A binder for this site on [ribosomal protein bS18]-alanine N-acetyltransferase, from a Cloacimonadota bacterium, has to satisfy two kinds of chemistry at once. Strands and a neighbouring helix present greasy phenylalanine, methionine and valine side chains among arginines, a lysine and a glutamate. The problem is to cover the nonpolar surface without leaving those charges short of water or a partner.

The target sequence is: MLTFRGIRKGDIERIVELEALCFEDPWPAEAFEIPDYQFSYVALEGDLIIGYIINIVALDEASIASIGIHPDFQRRGYASKLLRHTLRMFKEVGICKVFLDVRPSNRAARNLYLKHGFRYLGVRKGYYQSPPEDALVMAKIEGNNEIL

The starting binder is this nanobody: QVQLVESGGGSVQAGGSLRLSCAASGKFDEIDAMGWFRQAPGKEREGVAALLLNPRITYYADSVKGRFTVSLDNAKNTVYLQMNSLKPEDTALYYCAAALAVSDDVLSPEDYKYWGQGTQVTVSA

Residues are numbered sequentially along each chain, not by an antibody scheme. All structures are computed, and each outcome comes from comparing modelled interfaces rather than from measurement.

At the start, the binder's CDR1 loop meets target Arg5 and Arg8, while CDR2 lies against Phe39 and the helix residues Met89, Glu92 and Val93. In CDR3, Val102 forms a backbone-to-backbone hydrogen bond with target Phe4, and Asp104 makes a salt bridge with target Arg88. Each design is made from, and compared with, the best so far, called the incumbent.

The first design carries A101V, and its predicted affinity is far lower. Ala101 in CDR3 rests against target Arg5, whereas the valine version cannot be placed reliably on the target. A branched side chain may be too bulky beside the backbone bond made by binder Val102. The starting sequence remains the incumbent.

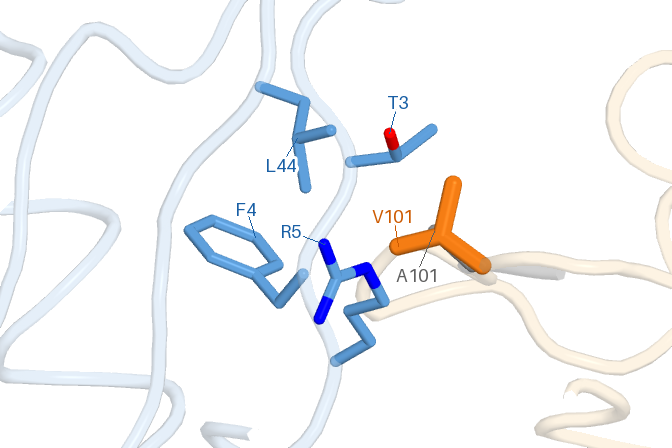
A101V laid onto the earlier pose near target Thr3, Phe4 and Arg5, with the old side chain gray, the new one orange and target residues blue. The close-ups each come from a single predicted structure, whose polar contacts are dashed; only those that persist from model to model count as bonds in the text.

With D32Y+P55M+I57T+D111N, predicted affinity is higher, and this design becomes the incumbent. In CDR1, Asp32 touched only target Arg5, but Tyr32 also lies against Phe4 and His85 and hydrogen-bonds to the histidine. In CDR2, Met55 keeps proline's contacts with target Phe39 and Val93 and adds Gln38, while Thr57 meets Met89 and Glu92 as isoleucine did. Position 111 in CDR3 still only grazes target Met1 and Thr3.

Elsewhere, binder Asn54 gains a hydrogen bond to the backbone of target Gln38, and binder Ser103 and Asp104 settle against Met1 and Lys81, respectively. Tyrosine's ring and hydroxyl plausibly suit this mixed surface, but the gain cannot be assigned to any one substitution.

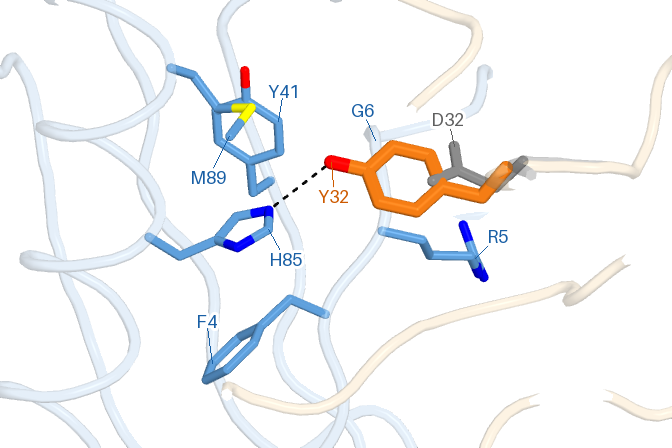
D32Y among target Phe4, Arg5, Tyr41 and His85.

M55R lowers predicted affinity. Arginine retains methionine's contacts with target Gln38, Phe39 and Val93, and even adds a hydrogen bond to Gln38. That bond probably does not repay the cost of holding a charge against nonpolar side chains, and Met55 stays.

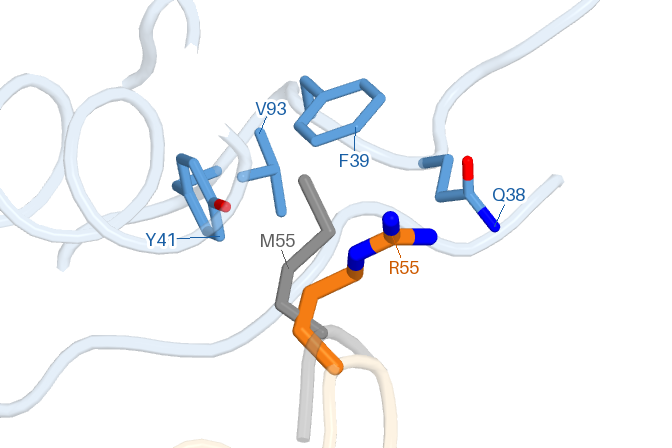
M55R beside target Gln38, Phe39 and Val93.

Y32K gives a far lower predicted affinity. The incumbent's tyrosine engages target Phe4, Arg5 and His85, but with lysine no dependable binding arrangement emerges. Loss of the ring is a likely cause, perhaps compounded by a positive charge near Arg5.

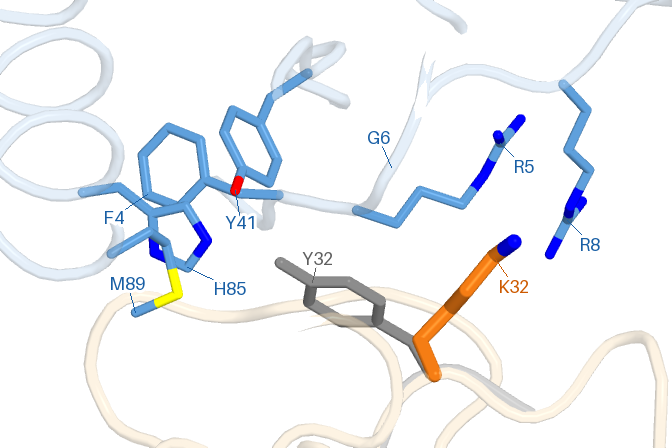
Y32K superimposed on the earlier pose, with target Phe4, Arg5, Arg8 and His85.

For Y32R, predicted affinity is also far lower. The modelled complex is too uncertain to reveal new contacts. Although arginine has a flat end that can stack and donate hydrogen bonds, it apparently cannot stand in for a neutral ring against target Phe4 and His85.

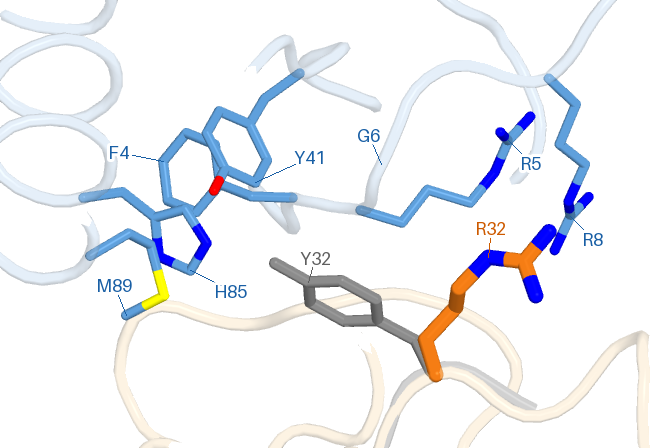
Y32R laid onto the earlier pose near target Phe4, Arg5, Arg8 and His85.

The next design combines Y32T+T57W+L100E+D104Q, and predicted affinity is far lower. It removes the Tyr32 ring, puts a bulky residue where Thr57 meets target Met89 and Glu92, and adds a charge where CDR3's Leu100 skims Arg5 and Arg8. It also neutralizes binder Asp104, which in the incumbent touches target Lys81 and forms a salt bridge with Arg84. With no trustworthy structure, the loss cannot be divided among these changes, and the design is dropped.

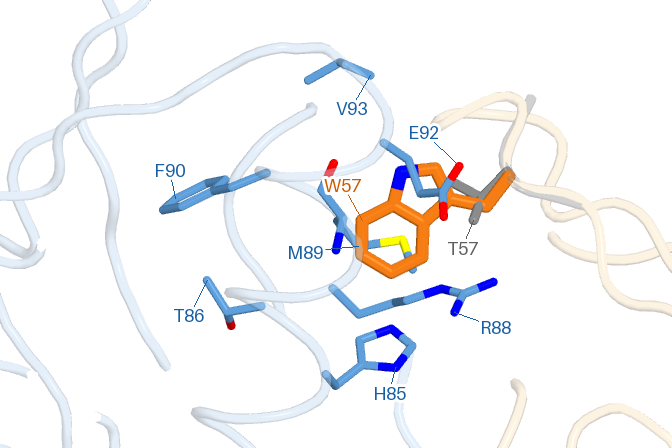
T57W overlaid on the earlier pose beside target Arg88, Met89, Glu92 and Val93.

Y59I leaves predicted affinity about the same. Tyr59 in CDR2 leans on target Arg88, while isoleucine finds no lasting partner, which suggests that this contact contributes little. The incumbent keeps tyrosine.

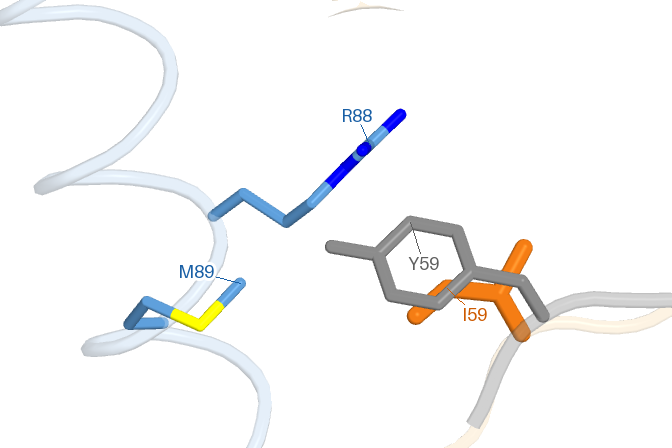
Y59I near target Arg88 and Met89.

With Y32G, predicted affinity is far lower, and the binder's placement becomes uncertain. Glycine strips away the side chain that met target Phe4, Arg5 and His85 without introducing a charge. It may also loosen the loop, but the simplest reading of all the replacements here is that the tyrosine itself matters.

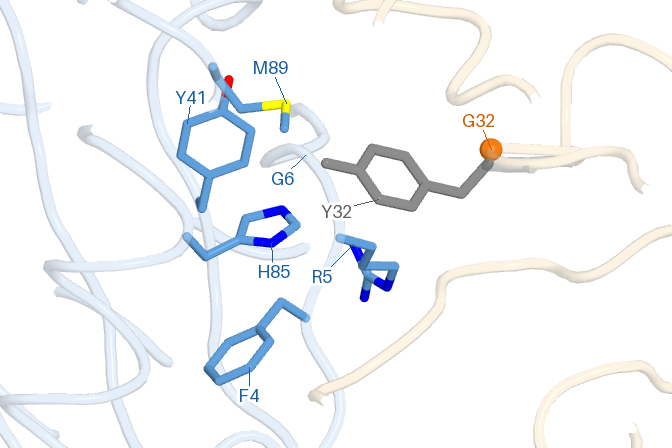
Y32G set on the earlier pose among target Phe4, Arg5, Tyr41 and His85.

L52I yields higher predicted affinity and is carried into a new incumbent. This CDR2 residue lies against target Met89 both before and after, so the contacts do not explain the gain. Moving the branch closer to the backbone may improve the fit or steady the loop.

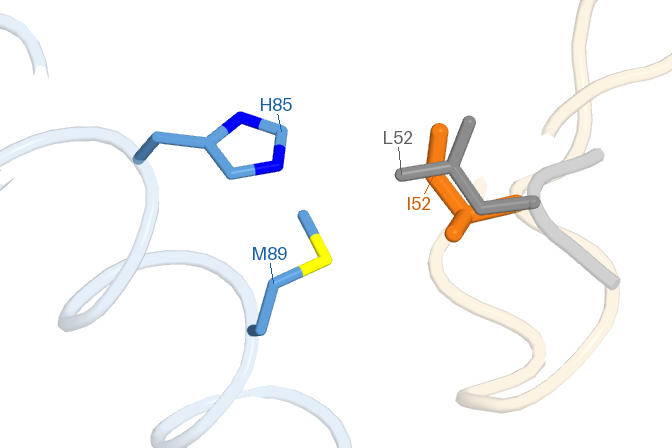
L52I beside target His85 and Met89.

After S103Y, predicted affinity is far lower. In the incumbent, this CDR3 serine lightly brushes the target from Met1 through Phe4, and the tyrosine design has no well-defined position on the target. A light contact need not mean spare room, and a ring may disturb the backbone pairing of neighbouring Val102. Serine stays.

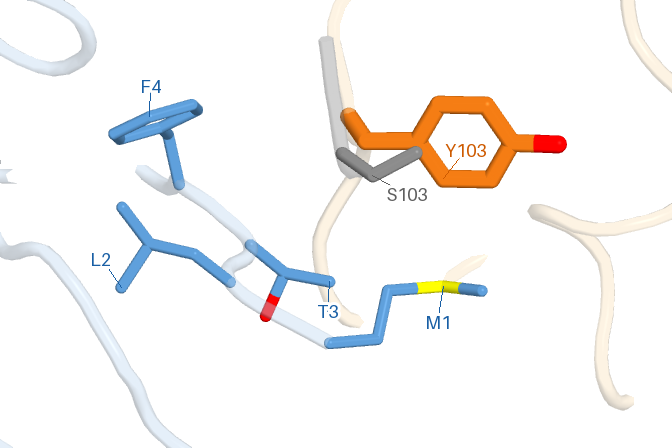
S103Y alongside target Met1, Leu2, Thr3 and Phe4.

E110F makes no appreciable difference to predicted affinity. Glu110 in CDR3 rests on target Met1, which phenylalanine hardly reaches. The added hydrophobic surface seems to find little to cover, and the substitution is not kept.

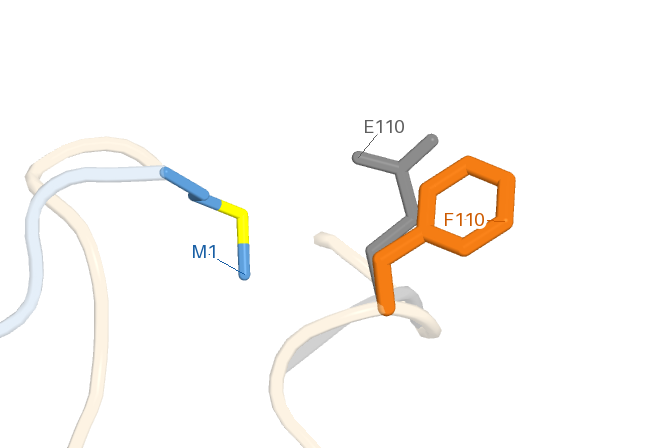
E110F near target Met1.

For Y59W, predicted affinity is roughly level with the incumbent's. Tryptophan keeps tyrosine's contact with target Arg88, and its larger ring system also reaches Met89. Neither extending this contact nor losing it, as with isoleucine, has a clear effect, so binder position 59 appears to carry little of the interface. Tyrosine remains in place.

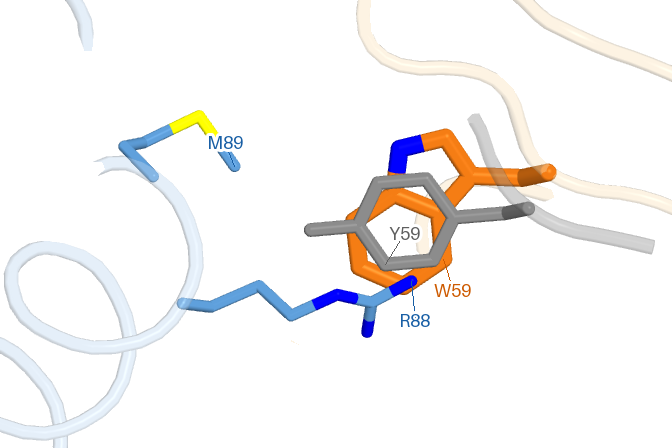
Y59W next to target Arg88 and Met89.

L100E, now on its own, gives higher predicted affinity and joins the incumbent. Like leucine, the glutamate makes only glancing contact with target Arg5 and Arg8, although binder Glu30 now packs against Arg8. Attraction to the arginines, which can act without a direct salt bridge, is a plausible explanation. The earlier combination containing L100E concealed this benefit, a reminder that a group's result does not describe each member.

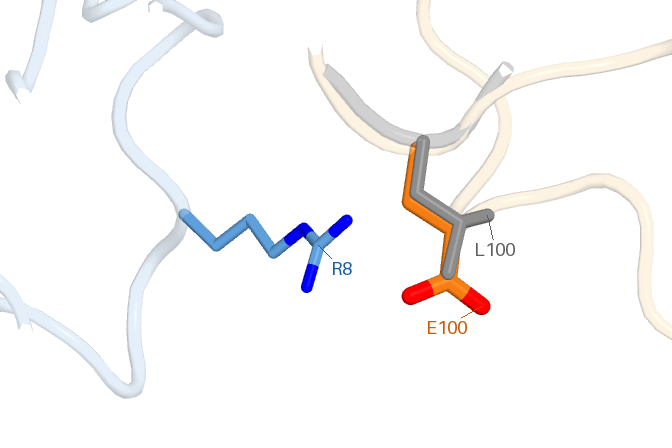
L100E with target Arg8.

The T57Y design has lower predicted affinity. Threonine by now touches target Arg88, Met89 and Glu92, and tyrosine meets the same residues. The contacts leave the loss unexplained, though a large ring may sit less comfortably against the helix. Thr57 is retained.

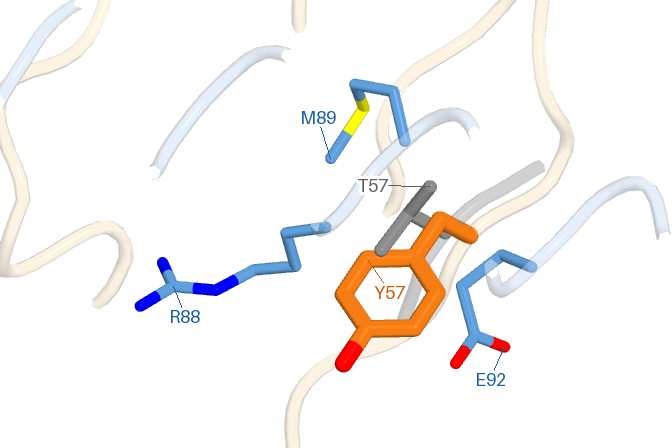
T57Y beside target Arg88, Met89 and Glu92.

With E30D, predicted affinity is essentially unchanged. The shorter CDR1 side chain adds a salt bridge to target Arg8, while the packing and backbone hydrogen bond with that residue persist. Salt bridges often return little more than they cost in lost hydration, which may be the case here. Glu30 stays.

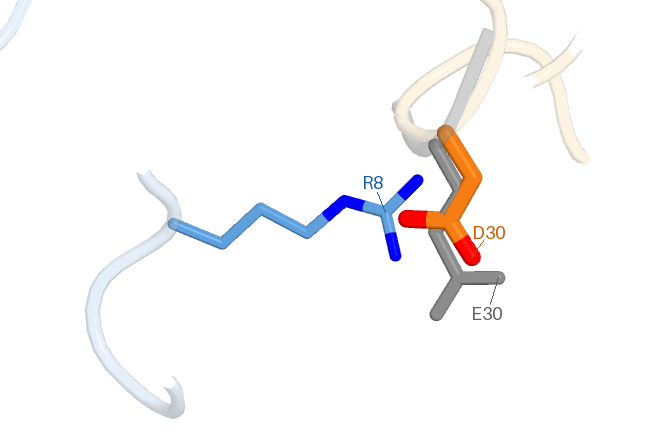
E30D next to target Arg8.

T57Q+A101G+S103A+N111K results in far lower predicted affinity. In the incumbent, Thr57 lies on the target helix, Ala101 on Arg5 and Ser103 on Met1, with Asn111 at the fringe near Met1 and Thr3. The new design cannot be positioned with confidence and is set aside. Trimming the small CDR3 residues may loosen that loop, but the other substitutions could equally be responsible.

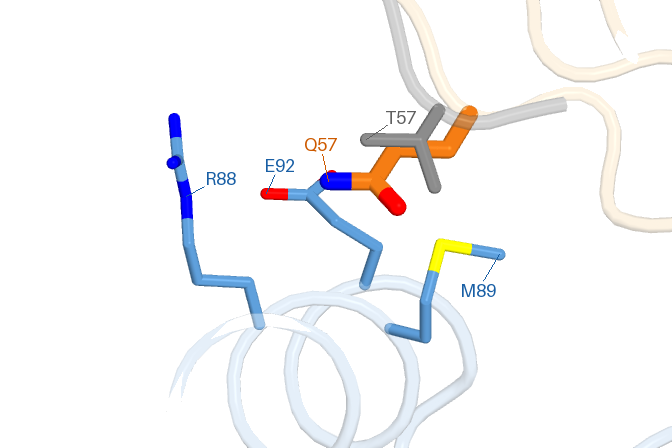
T57Q near target Arg88, Met89 and Glu92.

For M55T+E100F+V102T+N111S, predicted affinity is far lower. Thr55 still reaches target Gln38 and Phe39 but gives up methionine's contacts with Met89 and Val93. Phe100 remains marginal to target Arg5 and Arg8, now without a negative charge. Thr102 preserves the backbone bond to target Phe4, and Ser111 stays peripheral.

Elsewhere, binder Tyr32 loses its packing with target Phe4 and Tyr41, as does Glu30 with Arg8. New contacts from binder Thr57, Tyr59 and Asp104 to target Val93, Glu92 and Phe4, respectively, evidently do not compensate. Reduced nonpolar coverage and lost charge attraction may both contribute, though neither is isolated.

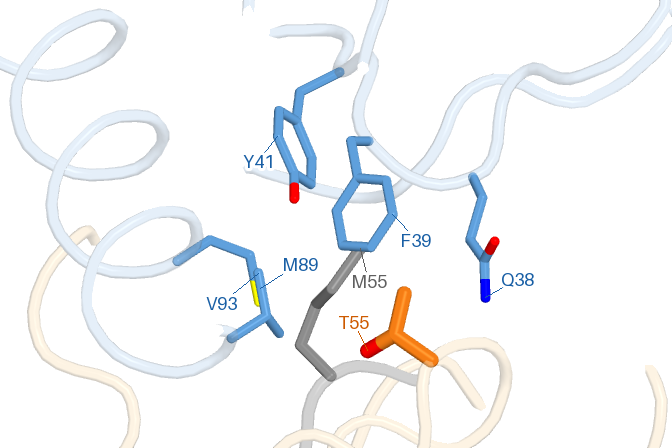
M55T among target Gln38, Phe39, Met89 and Val93.

The best design overall is therefore the incumbent established by L100E. It carries D32Y+L52I+P55M+I57T+L100E+D111N, its interface is modelled with confidence, and its predicted affinity is far higher than that of the start.

Its sequence is: QVQLVESGGGSVQAGGSLRLSCAASGKFDEIYAMGWFRQAPGKEREGVAALILNMRTTYYADSVKGRFTVSLDNAKNTVYLQMNSLKPEDTALYYCAAAEAVSDDVLSPENYKYWGQGTQVTVSA

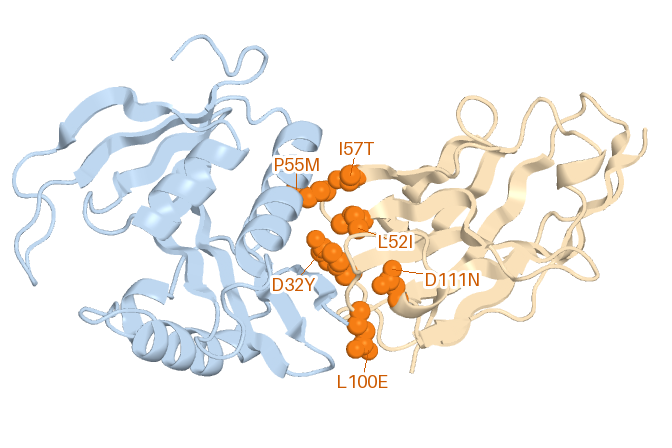
The whole final complex, with the target pale blue, the binder pale orange and side chains that differ from the start as orange spheres.

Against this target, the predictions favor a tyrosine at binder position 32, spanning target Phe4, Arg5, Tyr41 and His85 and hydrogen-bonding to the histidine. In CDR2 they favor isoleucine at 52 against target Met89, a long nonpolar methionine at 55 across Phe39, Met89 and Val93, and a compact residue such as threonine at 57. In CDR3 they favor glutamate at 100 near the target's arginines, with small alanine and serine flanking the backbone bond from binder Val102 to target Phe4.

Either acidic residue serves at binder position 30, and positions 59 and 110 tolerate the replacements tried without a predicted gain. The changes to avoid are removing the tyrosine at 32, placing a positive charge at 55, and adding bulk at 57, 101 or 103.